Client: How does a nanobody grip a patch of oily side chains bordered by charged ones? My target is a peptidoglycan-binding domain-containing protein from Priestia.

Target: MLIKYGDRGNQVQLIQRMLIHLGYSLFGGADGIFGSSTLKAVEAFQQALYLQVDGLVGPKTLEKLYIKFNKTMF

Starting nanobody: QVQLVESGGGLVQAGGSLRLSCAASRRISNSLADAWFRQAPGKEREFVAKILGLINRTTYGDSVKGRFTISRDNAEYLVYLQMDSLKPEDTAVYYCAARVFRSSRSSGDIEVYWGQGTQVTVSS

The two are predicted to dock like this:
């Protein structure tokens, strides 16, 4: 799975809500559209987690997102 | 408001199989994680299985690993628990649960929804 700039839909919205929960600013909120604000937030998250800063939400970035939610998971 | 409803419970002989389903009263597009729990009389609620919505990663309780399988329907909110090789100790009320981002207010807030449960009874 790879989610990137220009993508849209429920998966994008879920990623946006995860980023907002973690304190990243998204202009327009979780609108389900992977635009410039979402790209910047993904890049900031990747930098903070010592990932490759490519703006691409692939398996490695998704795993780090879920690790940050481990306490709120079942 | 979302209500989760379990179905597929019943009486089955040891060694048998059942498939539980969990449906939402309306479509849920923002489920972060879905899970099954169970509770036998006089015992605490026990984790059975979970699935993470974006990556489809599954985790199982030790007592059910290898016998139970959690899955999701991609088109609708439907979560399943396939239960094989059932044992009398699997007898319990089974509950589905979902962690869902609140869609109407803060997009970062998370709520937990629980179903009312479905009885599974495994006779020896």
């Amino acid at each position: 799975m790879l989610i990137k700039y220009g993508d849209r839909g429920n998966q994008v919205q879920l990623i946006q809500r995860m980023l907002i929960h973690l304190g990243y600013s998204l202009f327009g909120g979780a609108d389900g559209i992977f635009g410039s604000s979402t790209l910047k937030a993904v890049e900031a998250f990747q930098q903070a987690l010592y990932l490759q800063v490519d703006g691409l939400v692939g398996p490695k970035t998704l795993e780090k997102l879920y690790i940050k939610f481990n306490k709120t998971m079942f | 408001q979302v209500q989760l409803v379990e179905s597929g419970g019943g009486l089955v002989q040891a060694g048998g199989s059942l498939r539980l389903s969990c449906a939402a009263s309306r479509r849920i597009s923002n489920s972060l994680a879905d899970a099954w729990f169970r509770q036998a009389p006089g015992k605490e609620r026990e984790f059975v299985a979970k699935i993470l919505g974006l990556i489809n990663r599954t985790t199982y309780g030790d007592s059910v690993k290898g016998r139970f399988t959690i899955s999701r329907d991609n088109a609708e909110y439907l979560v399943y628990l396939q239960m094989d090789s059932l044992k009398p100790e699997d007898t319990a009320v089974y509950y589905c649960a979902a962690r869902v981002f609140r869609s109407s207010r803060s997009s970062g807030d998370i709520e937990v929804y629980w179903g009312q449960g479905t009885q599974v009874t495994v006779s020896s």

Consultant: It has to cover the nonpolar surface while giving buried polar groups partners. Every binding verdict here rests on computed structures and their computed interfaces, with nothing measured. Numbering runs sequentially along each chain, without an antibody scheme.

The target offers helical Leu14, Met18, Leu62, Tyr66 and Phe69, flanked by Arg17, His21 and Glu63, plus a tail ending in Met73 and Phe74. The binder's CDR1 and CDR2 loops meet around target Tyr66, CDR3 reaches target Arg17 and His21, and all three loops approach the tail.

Client: Hypothetically, would I55L+G108K make this binder worse or better?

Consultant: Better, by prediction, so it becomes the parent, the design that further edits build on. In CDR2, Ile55 touches target Leu62 and Tyr66; leucine, branching farther from the backbone, also reaches Pro59 and Glu63. In CDR3, Lys108 keeps glycine's backbone hydrogen bond to target His21. The wider coverage may help, though the edits aren't separated.

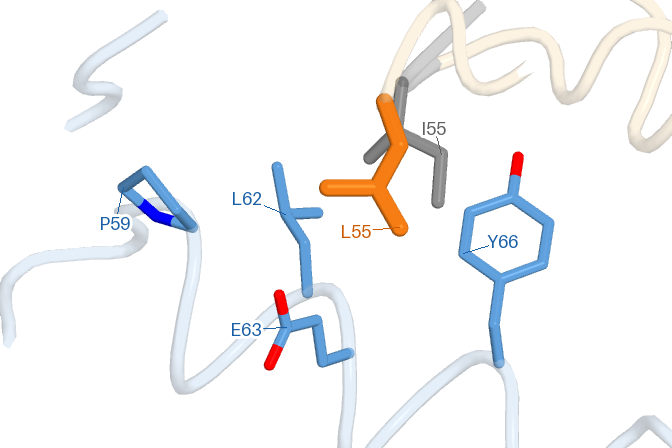
I55L beside target Pro59, Leu62, Glu63 and Tyr66, with the old side chain gray, the new orange and target residues blue. Throughout, dashed lines are the polar contacts of just the one model drawn; the text counts only contacts that most of the models share.

Client: In what direction, if any, would L55I+I110V move binding?

Consultant: Sharply downward in the prediction. Ile55 gives up target Pro59 and Glu63, while the shorter Val110 in CDR3 keeps target Phe69 but loses His21. Binder Lys50 also loses its hydrogen bond to the backbone of target Phe74. Both edits stay hydrophobic, so shape and reach probably matter.

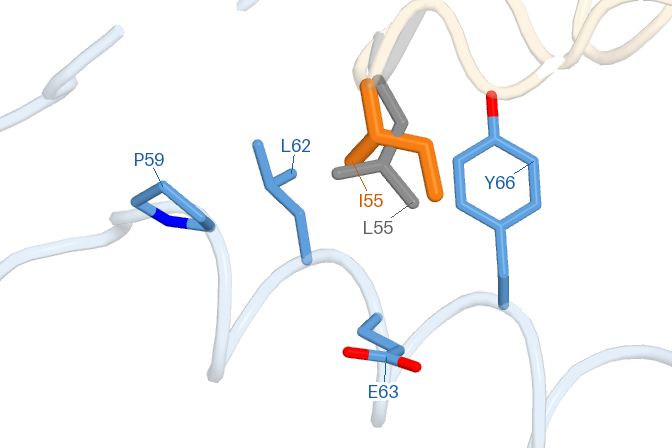
L55I near target Pro59, Leu62, Glu63 and Tyr66.

Client: Is K108G+I110V a stronger binder?

Consultant: No, it's predicted to be weaker. Gly108 preserves the backbone bond to target His21, but Val110 again falls short of that histidine, and binder Lys50 and Arg99 lose their bonds to the target's tail. Both valine variants decline, which hints that isoleucine's extra carbon is useful.

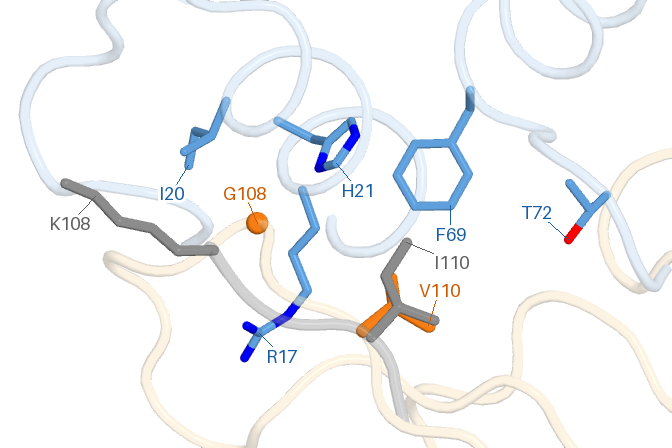
I110V+K108G with target Arg17, His21 and Phe69.

Client: Is L55I+K108D harmful or helpful?

Consultant: Harmful, the prediction suggests. Ile55 again covers less of the target helix. Asp108 reverses the charge and only grazes target His21, losing the backbone bond that both glycine and lysine make. Either loss could contribute.

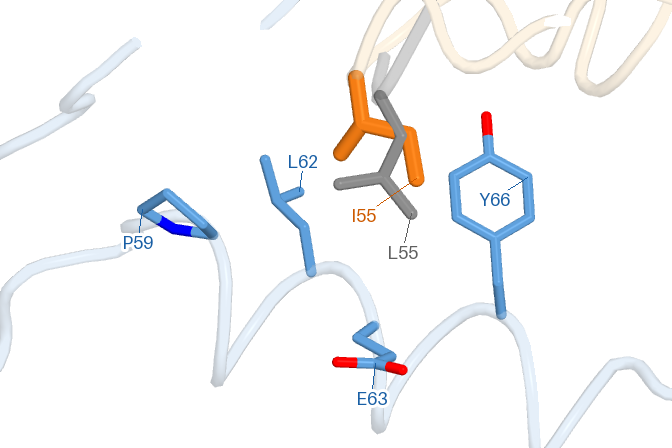
L55I against target Pro59, Leu62, Glu63 and Tyr66.

Client: What is the predicted consequence of A97V+R102Q?

Consultant: Decline. Both CDR3 positions keep their contacts: Val97 with target Phe74, and Gln102 through its backbone with target Arg17. Binder Lys50 loses its bond to the tail, perhaps because valine nudges Phe74, but other contacts form and the cause is unclear.

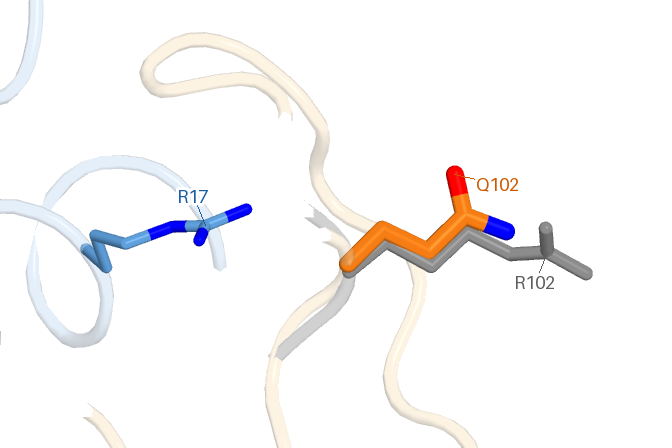
R102Q beside target Arg17.

Client: True or false: with L54E+S104T, the binder no longer binds as well as the parent.

Consultant: True, it's predicted to bind far less well, and no reliable arrangement emerges. The parent's Leu54, in CDR2, nestles among target Gln11, Leu14, Leu62 and Tyr66, where burying a carboxylate would probably be costly. The milder CDR3 change affects a serine whose backbone bonds to target Arg17, and may contribute.

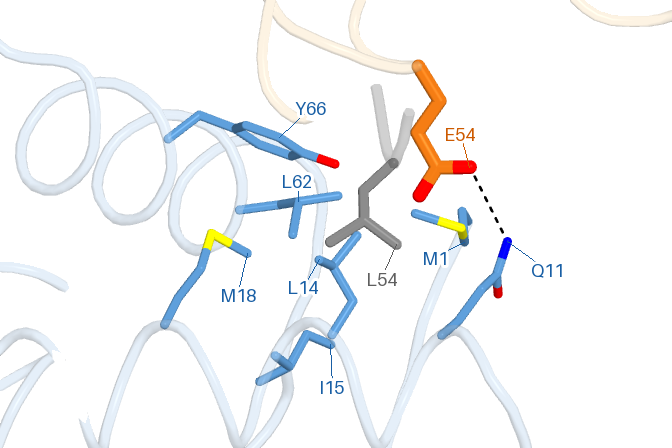
L54E among target Gln11, Leu14, Leu62 and Tyr66.

Client: Would S29Q+L55V make binding worse or better?

Consultant: Worse, as modelled. In CDR1, Ser29 rests against target Asn10, whereas glutamine only brushes Asn10 and Gln13. Val55, branched near the backbone like isoleucine, misses target Pro59 and Glu63. A new hydrogen bond from binder Asn30 to target Gln13 apparently doesn't compensate.

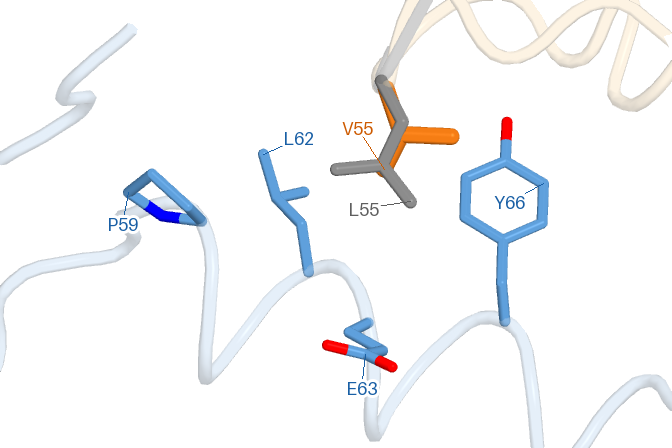
L55V near target Pro59, Leu62, Glu63 and Tyr66.

Client: Which way, if any, would A33Y+F101Y move binding?

Consultant: Steeply downward, by prediction. In CDR1, Tyr33 keeps alanine's tail contacts and bonds to the backbone of target Phe74, while binder Lys50 loses its bond there. In CDR3, Tyr101 gains a hydrogen bond to target His21 but leaves Met18 and Phe69, which phenylalanine covers. The new polar bonds may be poor payment for that nonpolar contact.

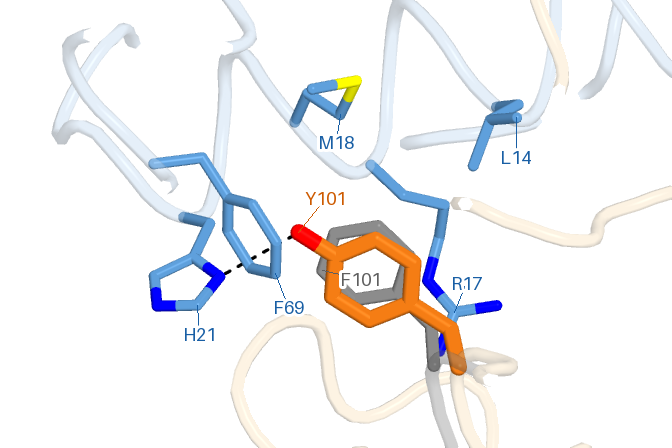
F101Y with target Leu14, Arg17, Met18, His21 and Phe69.

Client: Does L32V+L52Y give a stronger binder?

Consultant: No, a much weaker one is expected, with no dependable placement. In the parent, CDR1's Leu32 lies against target Leu14, Met18, Tyr66 and Met73, and CDR2's Leu52 shares the last two. Shrinking one leucine and enlarging the other plausibly spoils their joint fit.

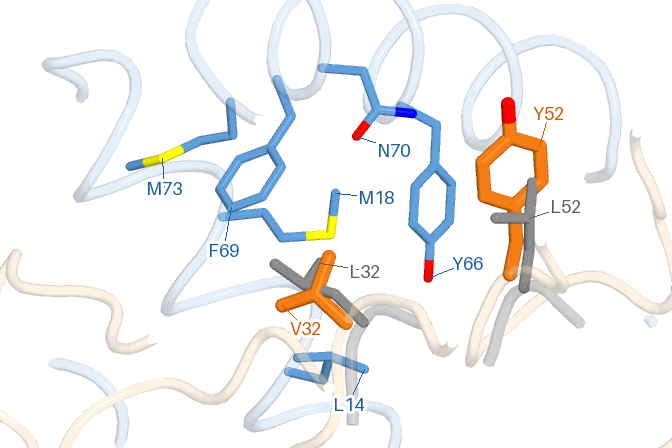
L32V+L52Y around target Leu14, Met18, Tyr66 and Met73.

Client: Would A35L+L52F harm or help?

Consultant: It's predicted to harm badly. Ala35 in CDR1 touches target Phe74, but leucine finds no lasting contact, and binder Ala33, Lys50 and Ala97 lose Phe74 too. Phe52 keeps target Tyr66 but drops Met73. I infer that the added bulk crowds the tail out.

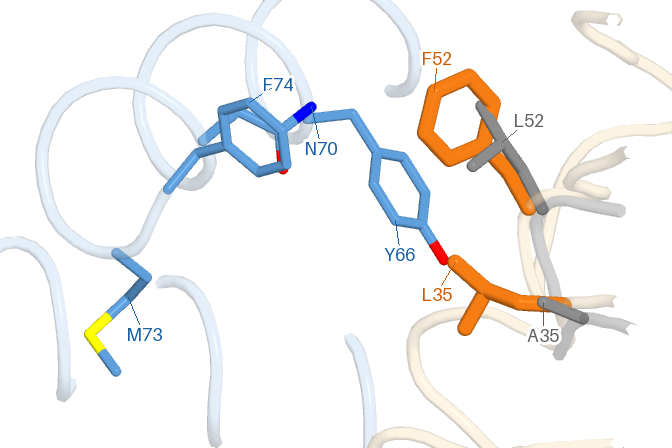
L52F+A35L near target Tyr66, Met73 and Phe74.

Client: What predicted effect does R27K+S107G have?

Consultant: None. In CDR1, Arg27 has no persistent target contact, and lysine merely skims target Asn10. In CDR3, Gly107 trades serine's faint contact with target Arg17 for a backbone bond to His21. These seem to be peripheral positions, and the parent stays.

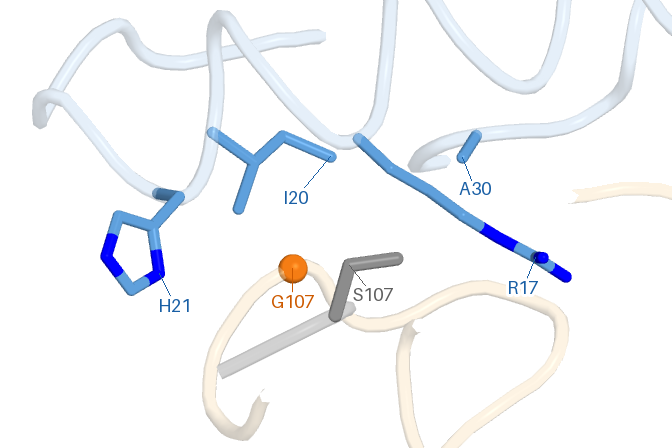
S107G near target Arg17 and His21.

Client: True or false: L54F+A98Y binds less well than the parent.

Consultant: True, far less well by prediction, and the complex can't be placed with confidence. Phenylalanine keeps position 54 nonpolar but may not fit between target Leu14, Leu62 and Tyr66. Tyr98 also adds a large ring in CDR3, where alanine hardly reaches target Phe74, so either could be responsible.

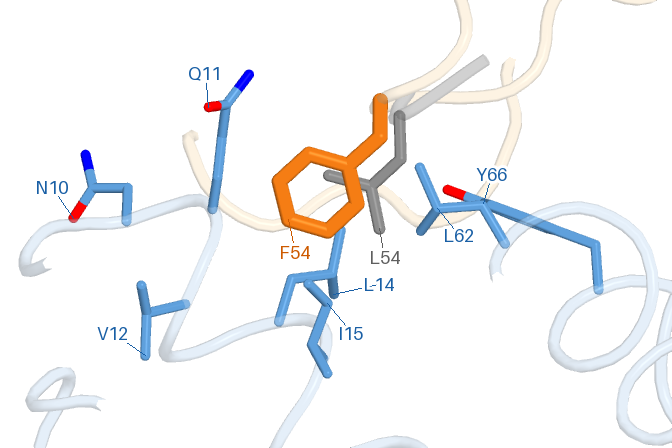
L54F among target Gln11, Leu14, Leu62 and Tyr66.

Client: Hypothetically, is S29P+K50G worse or better?

Consultant: Much worse in the prediction, with no trustworthy pose. Glycine removes the CDR2 amine that bonds to the backbone of target Phe74. Proline replaces the serine beside target Asn10 and restricts CDR1's backbone. Both could unsettle the interface.

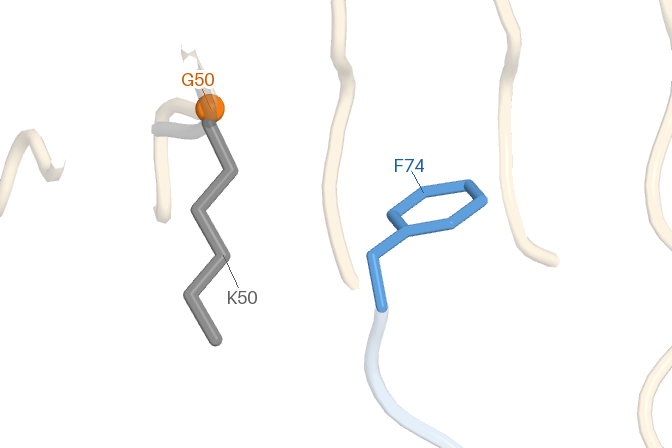
K50G near target Phe74, with the variant laid onto the parent's pose.

Client: In what direction, if any, would R99S+S107N shift binding?

Consultant: Upward, as computed, and this becomes the parent. In CDR3, Ser99 keeps arginine's contact with target Phe74 and its bond to the Thr72 backbone, so the long charged chain seems dispensable. Asn107 shifts a glancing contact from target Arg17 to His21. Binder Ser103 and Ser104 lose backbone bonds to Arg17, so the contacts don't readily explain the gain.

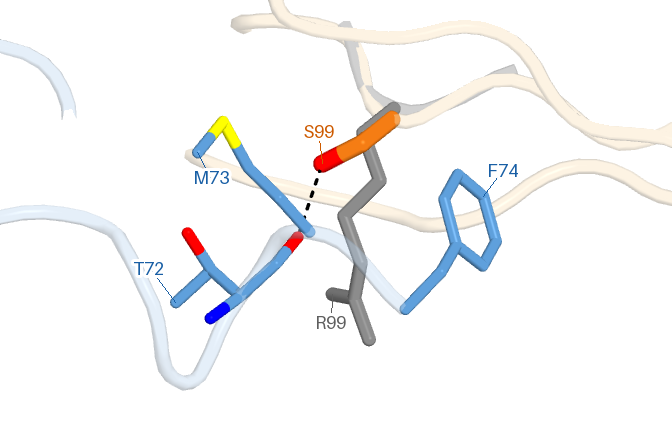
R99S beside target Thr72, Met73 and Phe74.

Client: Is N30F+R102S a stronger binder?

Consultant: Yes, it's predicted to be stronger, and it's the new parent. In CDR1, Asn30 touches target Leu14 and bonds to Gln13; phenylalanine surrenders that bond but spreads across Asn10, Gln11 and Leu14, plausibly extending the nonpolar cover. Ser102 makes a backbone bond to target Arg17, which this parent's arginine scarcely meets, and removes a like charge nearby. Either edit may help.

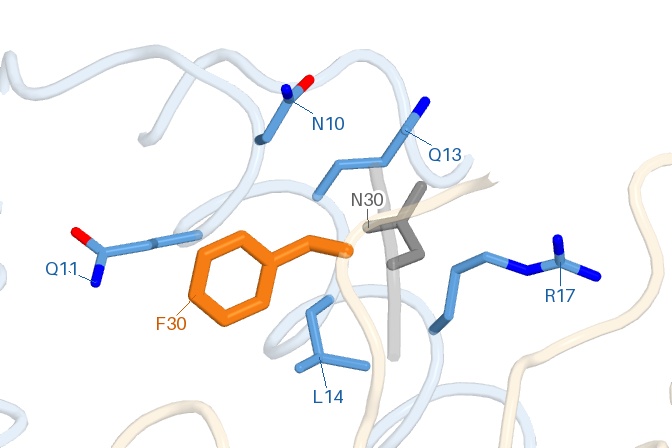
N30F against target Asn10, Gln11, Gln13 and Leu14.

Client: Is A98L+S99W harmful or helpful?

Consultant: Harmful, going by the prediction. Leu98 loses alanine's slight contact with target Phe74. Trp99 adds target Met73, but binder Phe37, in the framework, loses Phe74, and binder Lys50 touches it without the hydrogen bond. The bulk seems to reseat the tail less favorably.

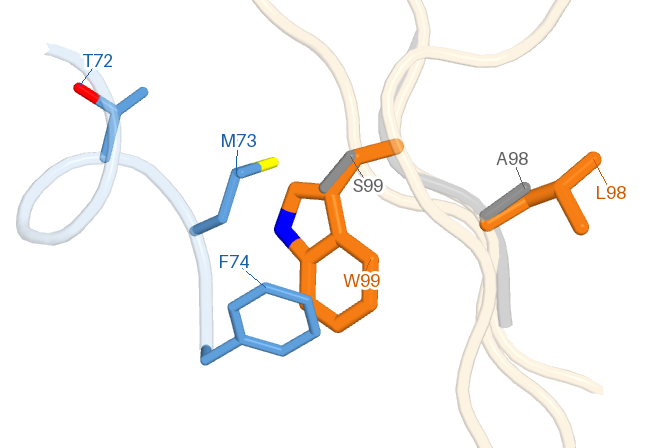
S99W+A98L by target Thr72, Met73 and Phe74.

Client: Can you sum up the prediction for A33P+F101N?

Consultant: Collapse, with no credible binding arrangement. Small, polar asparagine is unlikely to replace the ring spanning target Leu14, Arg17, Met18, His21 and Phe69. Proline may also distort CDR1 where Ala33 meets target Phe74.

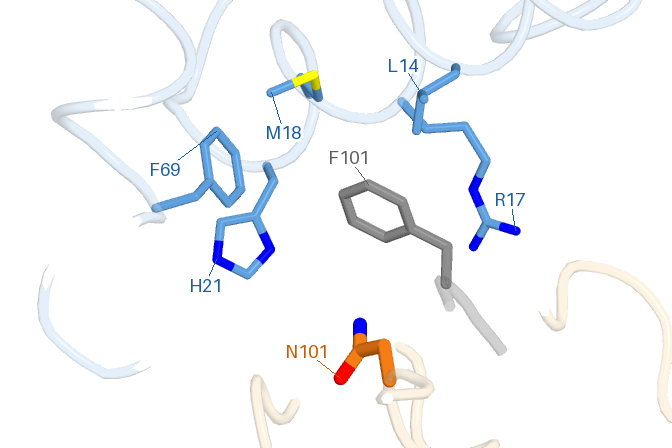
F101N near target Leu14, Met18, His21 and Phe69, with the variant laid onto the parent's pose.

Client: True or false: with L55N+F101Y, the binder falls behind the parent.

Consultant: True, far behind in predicted binding, and its position is uncertain. Asn55 puts an amide where leucine covers target Pro59, Leu62 and Tyr66, and Tyr101 brings a hydroxyl to the patch around target Met18 and Phe69. Polarity probably suits neither spot.

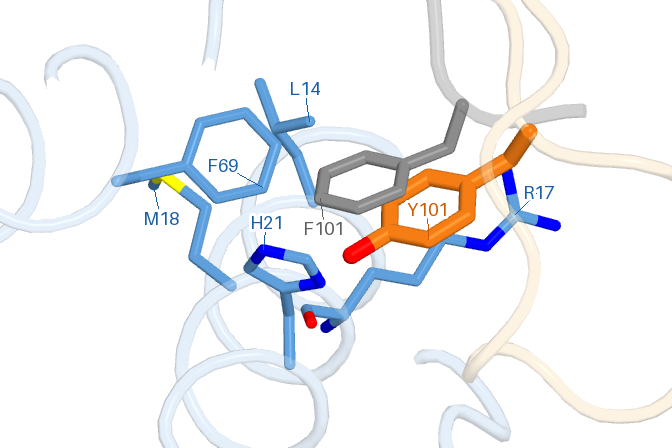
F101Y among target Leu14, Arg17, Met18, His21 and Phe69.

Client: Would F30N+L55Y leave binding worse or better?

Consultant: Worse, by prediction. Asn30 regains its bond to target Gln13 but loses the ring's contacts with Asn10, Gln11 and Leu14. Tyr55, despite its size, misses target Pro59 and Glu63, and binder Arg57 loses its salt bridge to Glu63. Size alone apparently doesn't reproduce leucine's fit.

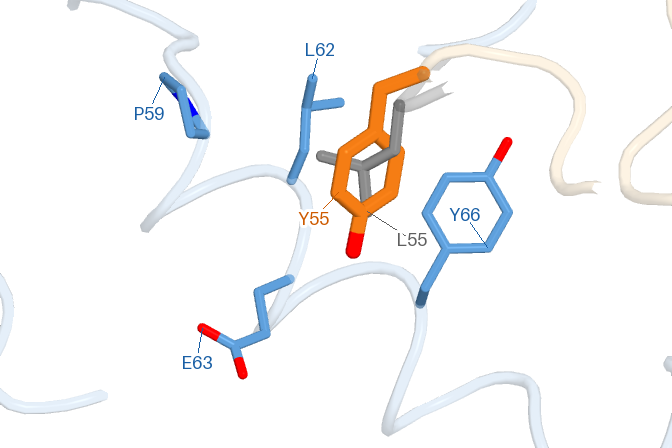
L55Y near target Pro59, Leu62, Glu63 and Tyr66.

Client: Which design comes out best overall?

Consultant: The one carrying N30F+I55L+R99S+R102S+S107N+G108K. It is predicted to bind far better than the start, with a confidently modelled interface.

Final nanobody: QVQLVESGGGLVQAGGSLRLSCAASRRISFSLADAWFRQAPGKEREFVAKILGLLNRTTYGDSVKGRFTISRDNAEYLVYLQMDSLKPEDTAVYYCAASVFSSSRSNKDIEVYWGQGTQVTVSS

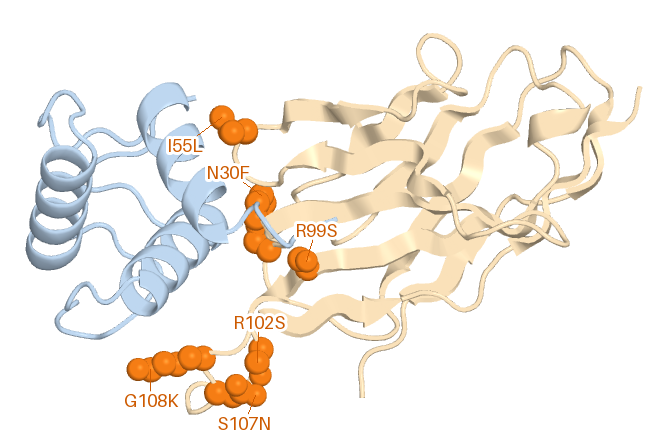
The whole final complex, with the target pale blue, the binder pale orange and side chains that differ from the start as orange spheres.

Client: So what does this target want from a binder?

Consultant: Every round pairs edits, so individual preferences are inferences. The predictions favor closely fitted nonpolar side chains over the target's helices: binder Leu32, Leu52, Leu54 and Leu55 around target Tyr66, binder Phe30 over target Leu14, and binder Phe101 and Ile110 by target Phe69.

For target Phe74, they favor room: small binder residues at 33, 35, 97, 98 and 99, with binder Phe37 and Val112 against it and Lys50 bonding to its backbone. At the edges, the favored design pairs binder Arg57 with target Glu63 and offers the CDR3 backbone to target Arg17 and His21.

They argue against polar groups at binder positions 54, 55 and 101, aromatic rings at 52, 54 and 55, shorter or differently branched replacements for the fitted leucines and Ile110, and extra bulk around the target's tail.